# Shaping a minibinder for an M10 metallopeptidase domain

The target is a peptidase M10 metallopeptidase domain-containing protein from unclassified Synechococcales. The sequence used here may be just one domain of it.

Target sequence: MLNLLYLDEYNLNPDYLETVLRHELGHVLGLGVIWDKRGNDLVDEDQALYRAETYAGQSYGELLGTGLPTAIPLDRDSLTHWDETLFDAELMTPNAEGIGDALPLSAMTISSLRDLGWRVNYGAAEAFSLGSDRP

Starting binder, 73 residues in three helices: STEKVLKQWYNYIFPGKEDDDSKRPKFNFEDLEENYDELLEENPGLSDEIKELFEEFLKKLRKEYEEEEEEEQ

The site spans a target helix carrying E18, L21, R22, E24, L25 and V28, and a second stretch running from R114 through W118 and R119 to E126. It mixes hydrophobic surface with charged side chains.

Every structure and binding outcome here is computed, not measured. Each variant is made from the current lead, initially the starting binder, and compared with it.

## 1. Y12T+F27W+N35L

Does Y12T+F27W+N35L push affinity up or down?

Prediction: down. Threonine keeps the backbone hydrogen bond to target N121 but loses tyrosine's bonds to target R22 and E126. Leucine cannot replace asparagine's bonds to the target backbone at H27 and V28, and binder W27 retains target W118 while losing I34 and L116. Any of these losses could matter.

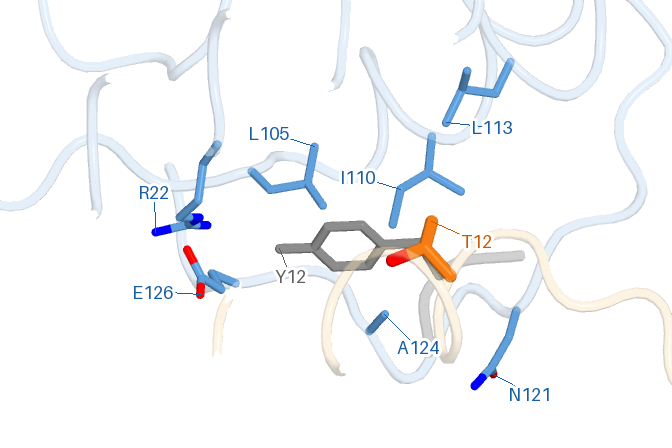
Y12T, with the old side chain gray, the new one orange, and target residues including R22, N121 and E126 blue. Here and below, any dashes link polar atoms that lie close in one sampled model; the description keeps to bonds found in a majority of the models.

## 2. K4Q+F27N+Y65N

What is the binding outcome of K4Q+F27N+Y65N?

Prediction: impaired binding. Glutamine gives up the salt bridge to target E18, and two aromatic rings leave target W118. Binder N27 still touches that tryptophan and bonds to its backbone, but N65 makes no lasting contact. Small amides probably cover this surface poorly.

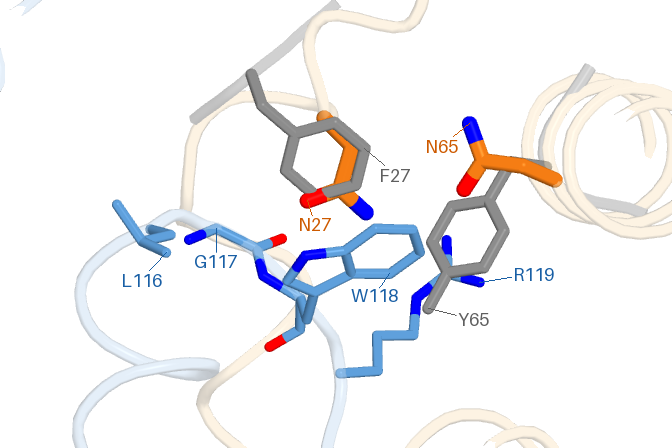
F27N and Y65N near target W118 and R119, with the old binder overlaid on the new pose.

## 3. E18R+L39K+F57Y

Does E18R+L39K+F57Y hurt or help binding?

Prediction: it hurts. Binder K39 gains a salt bridge to target E24, and Y57 settles against target L25 and L29. However, binder R18 puts a positive charge beside target R119. Repulsion may offset the gains, though the contacts give no clear explanation.

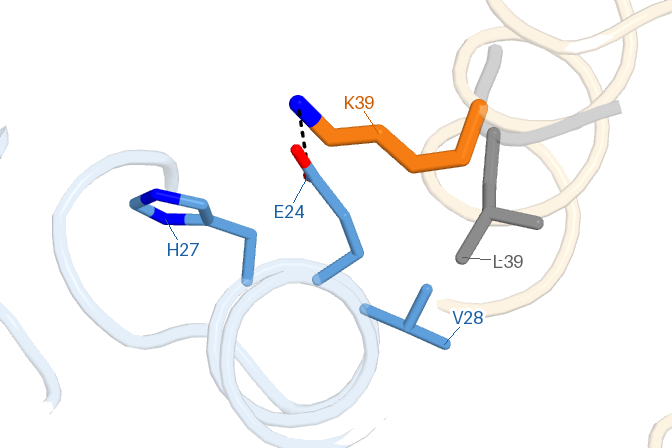
L39K beside target E24, H27 and V28.

## 4. I13L+E42M+Y65A

Which way does I13L+E42M+Y65A move affinity?

Prediction: sharply down. The binder can no longer be placed reliably, so its new contacts are unknown. Binder I13 and Y65 both rest on target W118 in the current lead, and disturbing them may outweigh any relief from removing E42's negative charge near target E24.

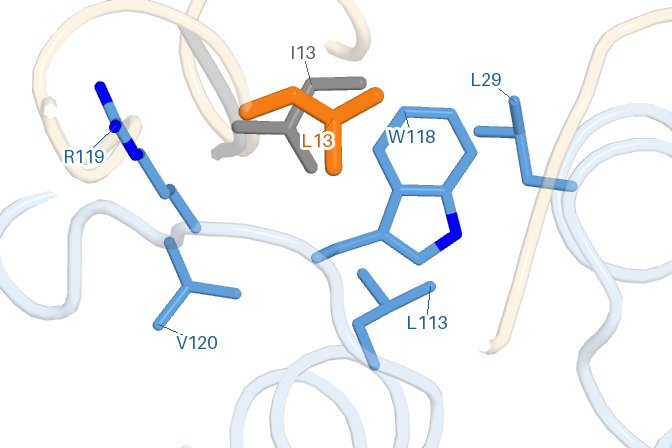
I13L among target L29, L113 and W118.

## 5. D21N+E68L

How does binding fare with D21N+E68L?

Prediction: it improves, making this the current lead. Binder residue 21 loses its hydrogen bond to target Y55, while L68 lies against target R119 without glutamate's salt bridge. These contacts do not explain the gain. Removing two negative charges might suit a target that is acidic overall.

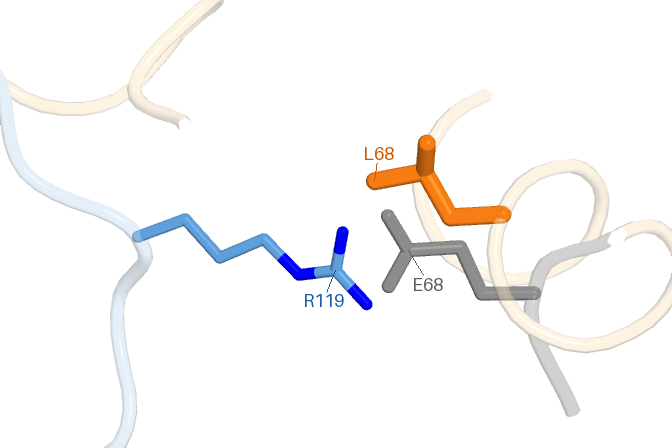
E68L next to target R119.

## 6. N35M+E42Y+L68E

Is N35M+E42Y+L68E a help or a hindrance to binding?

Prediction: a major hindrance, leaving the binding arrangement uncertain. L68E restores the starting residue, and E42Y adds bulk at a position near target E24. Methionine lacks the amide with which binder N35 bonds to the backbone of target V28, one plausible cost.

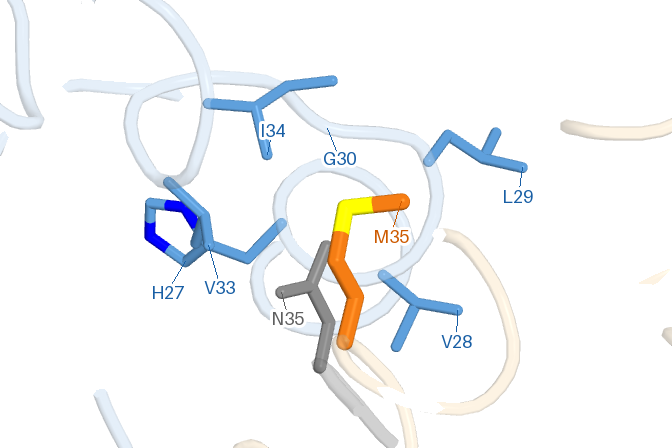
N35M near target H27, V28 and V33.

## 7. D19E+K26D+F27Y

Does affinity rise or fall with D19E+K26D+F27Y?

Prediction: it falls steeply. Binder residue 19 leaves target R114, residue 26 loses backbone hydrogen bonds to target N40 and L116, and residue 27 loses its own to L116. The tyrosine instead bonds to the backbone of target V28 and touches L29, I34 and W118. The binder loop seems to lose its anchoring despite these contacts.

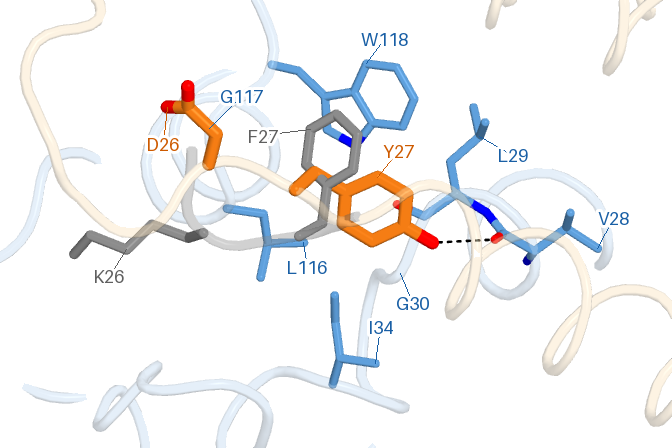
F27Y and K26D with target V28, I34, L116 and W118.

## 8. Y12N+L68Q

What happens to binding with Y12N+L68Q?

Prediction: it is severely impaired. Binder N12 keeps only the backbone bond to target N121, losing the hydrogen bonds to R22 and E126 and the packing against L105 and A124. Binder Q68 merely grazes target R119. Together with Y12T, this suggests that position 12 needs tyrosine's reach, although neither mutation is tested alone.

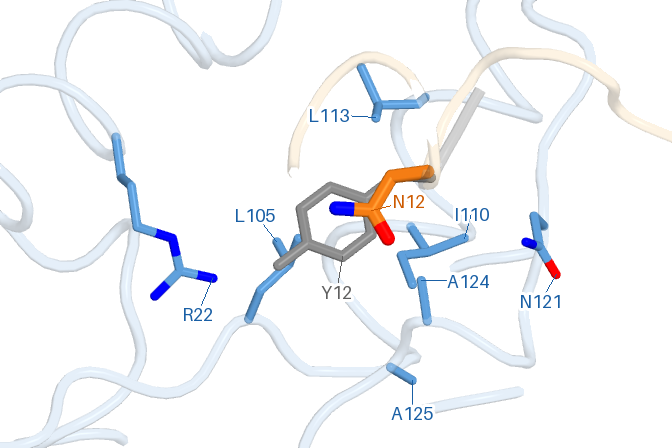
Y12N among target R22, L105, N121 and A124.

## 9. I13F+D20Q

Does I13F+D20Q help binding or harm it?

Prediction: it harms it greatly, and no dependable complex emerges. In the current lead, binder D20 has no stable partner on the target, whereas I13 sits against target W118. Crowding by the larger phenylalanine is therefore the likelier cause.

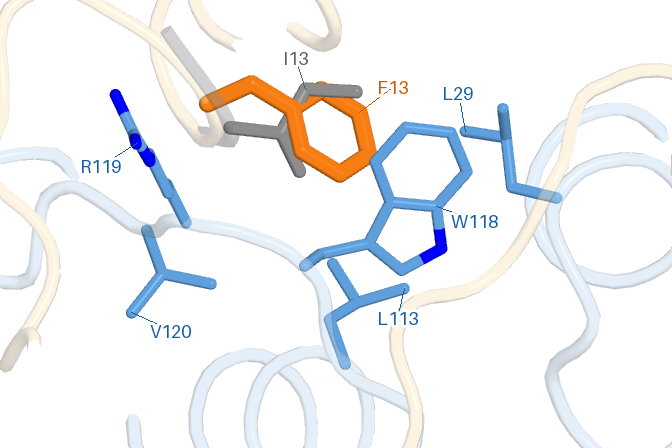
I13F beside target L29, L113 and W118.

## 10. I13V+L32M

Does I13V+L32M raise or lower affinity?

Prediction: it raises it, and this variant becomes the current lead. Valine keeps isoleucine's branching near the backbone and its contact with target W118. Flexible methionine retains target L29 and W118 and also reaches V28. Nearby, binder F27 gains target L29, although K26 loses its bond to target L116. A better hydrophobic fit could come from either mutation.

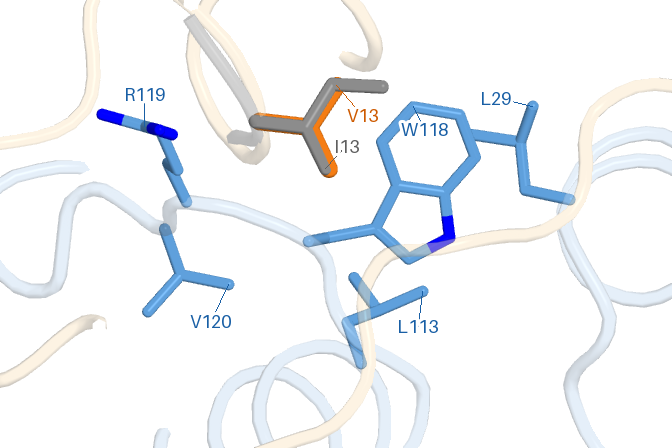
I13V with target L29, W118 and V120.

## 11. W9R+D31T

How does W9R+D31T affect binding?

Prediction: binding is much impaired. Binder W9 nestles against target L25, G26, L29, L31 and L105. Arginine abandons that hydrophobic patch, lying against target E18 and near the like-charged R22, and the binder shifts. Binder T31 also trades a salt bridge to target R38 for a hydrogen bond. Losing the tryptophan is probably the larger cost.

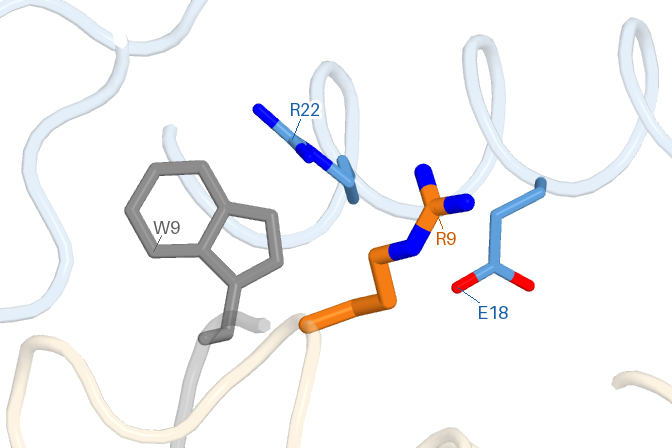
W9R near target E18 and R22, with the old binder overlaid on the new pose.

## 12. E18K+S22N+E38K

Does E18K+S22N+E38K hurt or help binding?

Prediction: it helps, and all three mutations join the current lead. Where serine has no steady partner, binder N22 touches target Y55 and bonds to the backbone of R114. Binder N21 and R24 gain hydrogen bonds to target Y55 and N40 respectively, suggesting a better seated loop. Binder K18 rests against target R119 despite their like charges, while K38 stays free of the target.

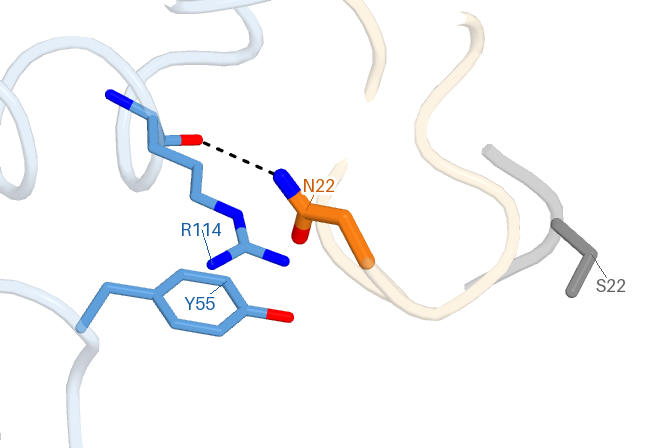
S22N beside target Y55 and R114, with the old binder overlaid on the new pose.

## 13. V13P+G16P

Does V13P+G16P send affinity up or down?

Prediction: far down, with no trustworthy placement of the binder. Proline removes a backbone hydrogen bond donor and may distort the helix where binder V13 meets target W118. Binder G16 only brushes target R119, but its flexibility may help the loop turn.

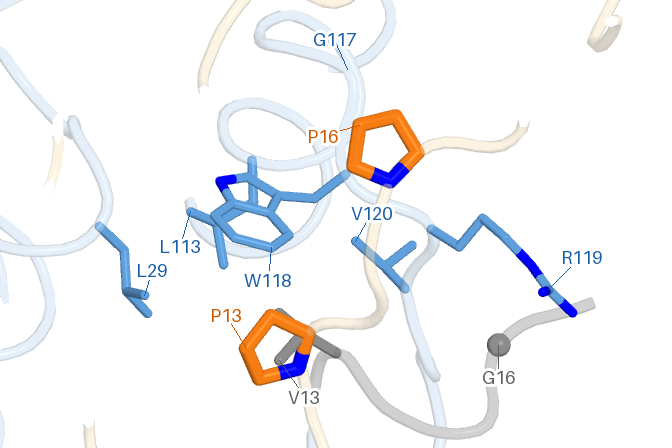
V13P and G16P near target W118, R119 and V120.

## 14. Y65H+E72L

What does Y65H+E72L do to binding?

Prediction: it impairs it. The smaller histidine still meets target W118 but loses tyrosine's packing and backbone hydrogen bond at R119. Leucine removes binder E72's salt bridge to that arginine. Binder E69 forms one instead, but N22 loses its hold on target Y55 and R114, so the cost may extend into the loop.

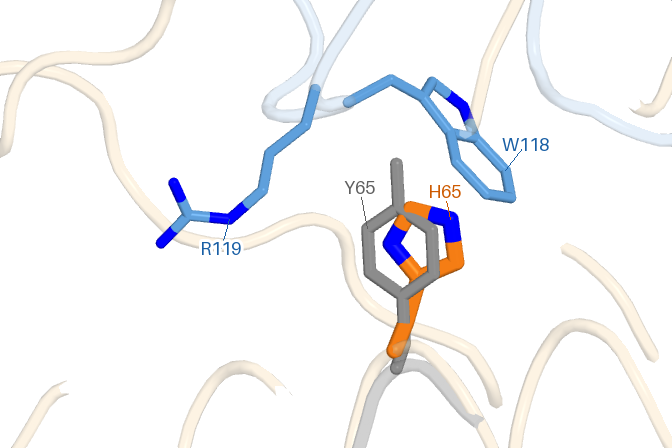
Y65H beside target W118 and R119.

## 15. N43H+E69A

Does N43H+E69A work for or against binding?

Prediction: against. Both positions are peripheral. Binder residue 43 goes from skimming target L4 to skimming Y10, V20 and E24, and alanine drops a faint contact with target R119. The cost may be indirect, since the binder loop loses D19's salt bridge to target R114 and contacts with target Y55.

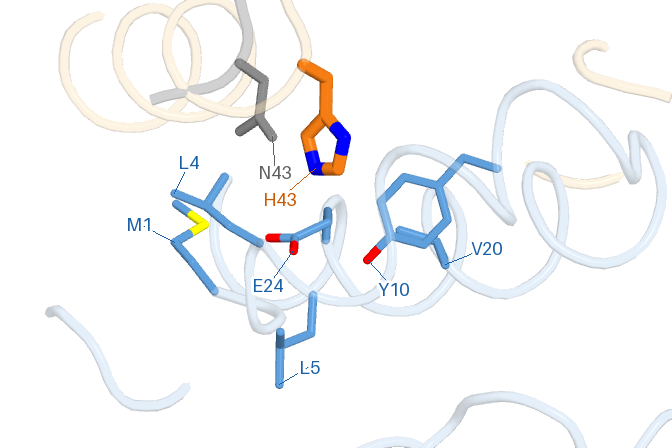
N43H near target L4, Y10, V20 and E24.

## 16. K7E+Q8L+F54I

Is affinity higher or lower with K7E+Q8L+F54I?

Prediction: lower. Leucine cannot make binder Q8's hydrogen bond to target R22, and isoleucine hardly reaches target L21 and L25, which phenylalanine covers. Binder residue 7 has no steady contact in either form. Polar links from binder K4 and Y12 also disappear, suggesting a looser first helix.

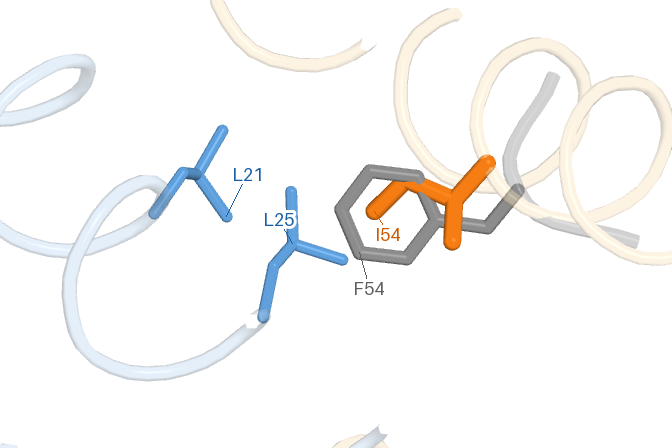
F54I facing target L21 and L25.

## What this target wants

The best design is variant 12, carrying I13V+E18K+D21N+S22N+L32M+E38K+E68L. Its predicted binding is far better than the starting binder's.

Final sequence: STEKVLKQWYNYVFPGKKDDNNKRPKFNFEDMEENYDKLLEENPGLSDEIKELFEEFLKKLRKEYEELEEEEQ

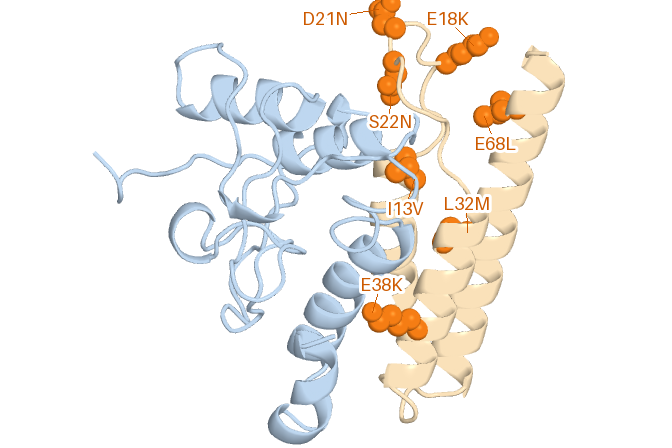
The final complex, with the target pale blue, the binder pale orange and side chains that differ from the start as orange spheres.

Because mutations always come in groups, preferences at single positions are inferences. The predictions favor aromatic anchors on the binder: W9 in the target's leucine-rich patch, Y12 bridging target R22 and E126, F54 over target L21 and L25, and F27 and Y65 around target W118. Among these, they favor a compact valine or isoleucine at position 13 and a flexible hydrophobic residue such as methionine at 32.

Around that core, they favor polar side chains with partners in reach: binder Q8 for target R22, N22 and N35 for the target backbone, and acidic D19, D31 and E72 for target R114, R38 and R119 respectively.

They disfavor shrinking the aromatic anchors, placing a charge at binder position 9, putting leucine, phenylalanine or proline at 13, and loosening the loop after the first helix. An added salt bridge is no guarantee of better predicted binding.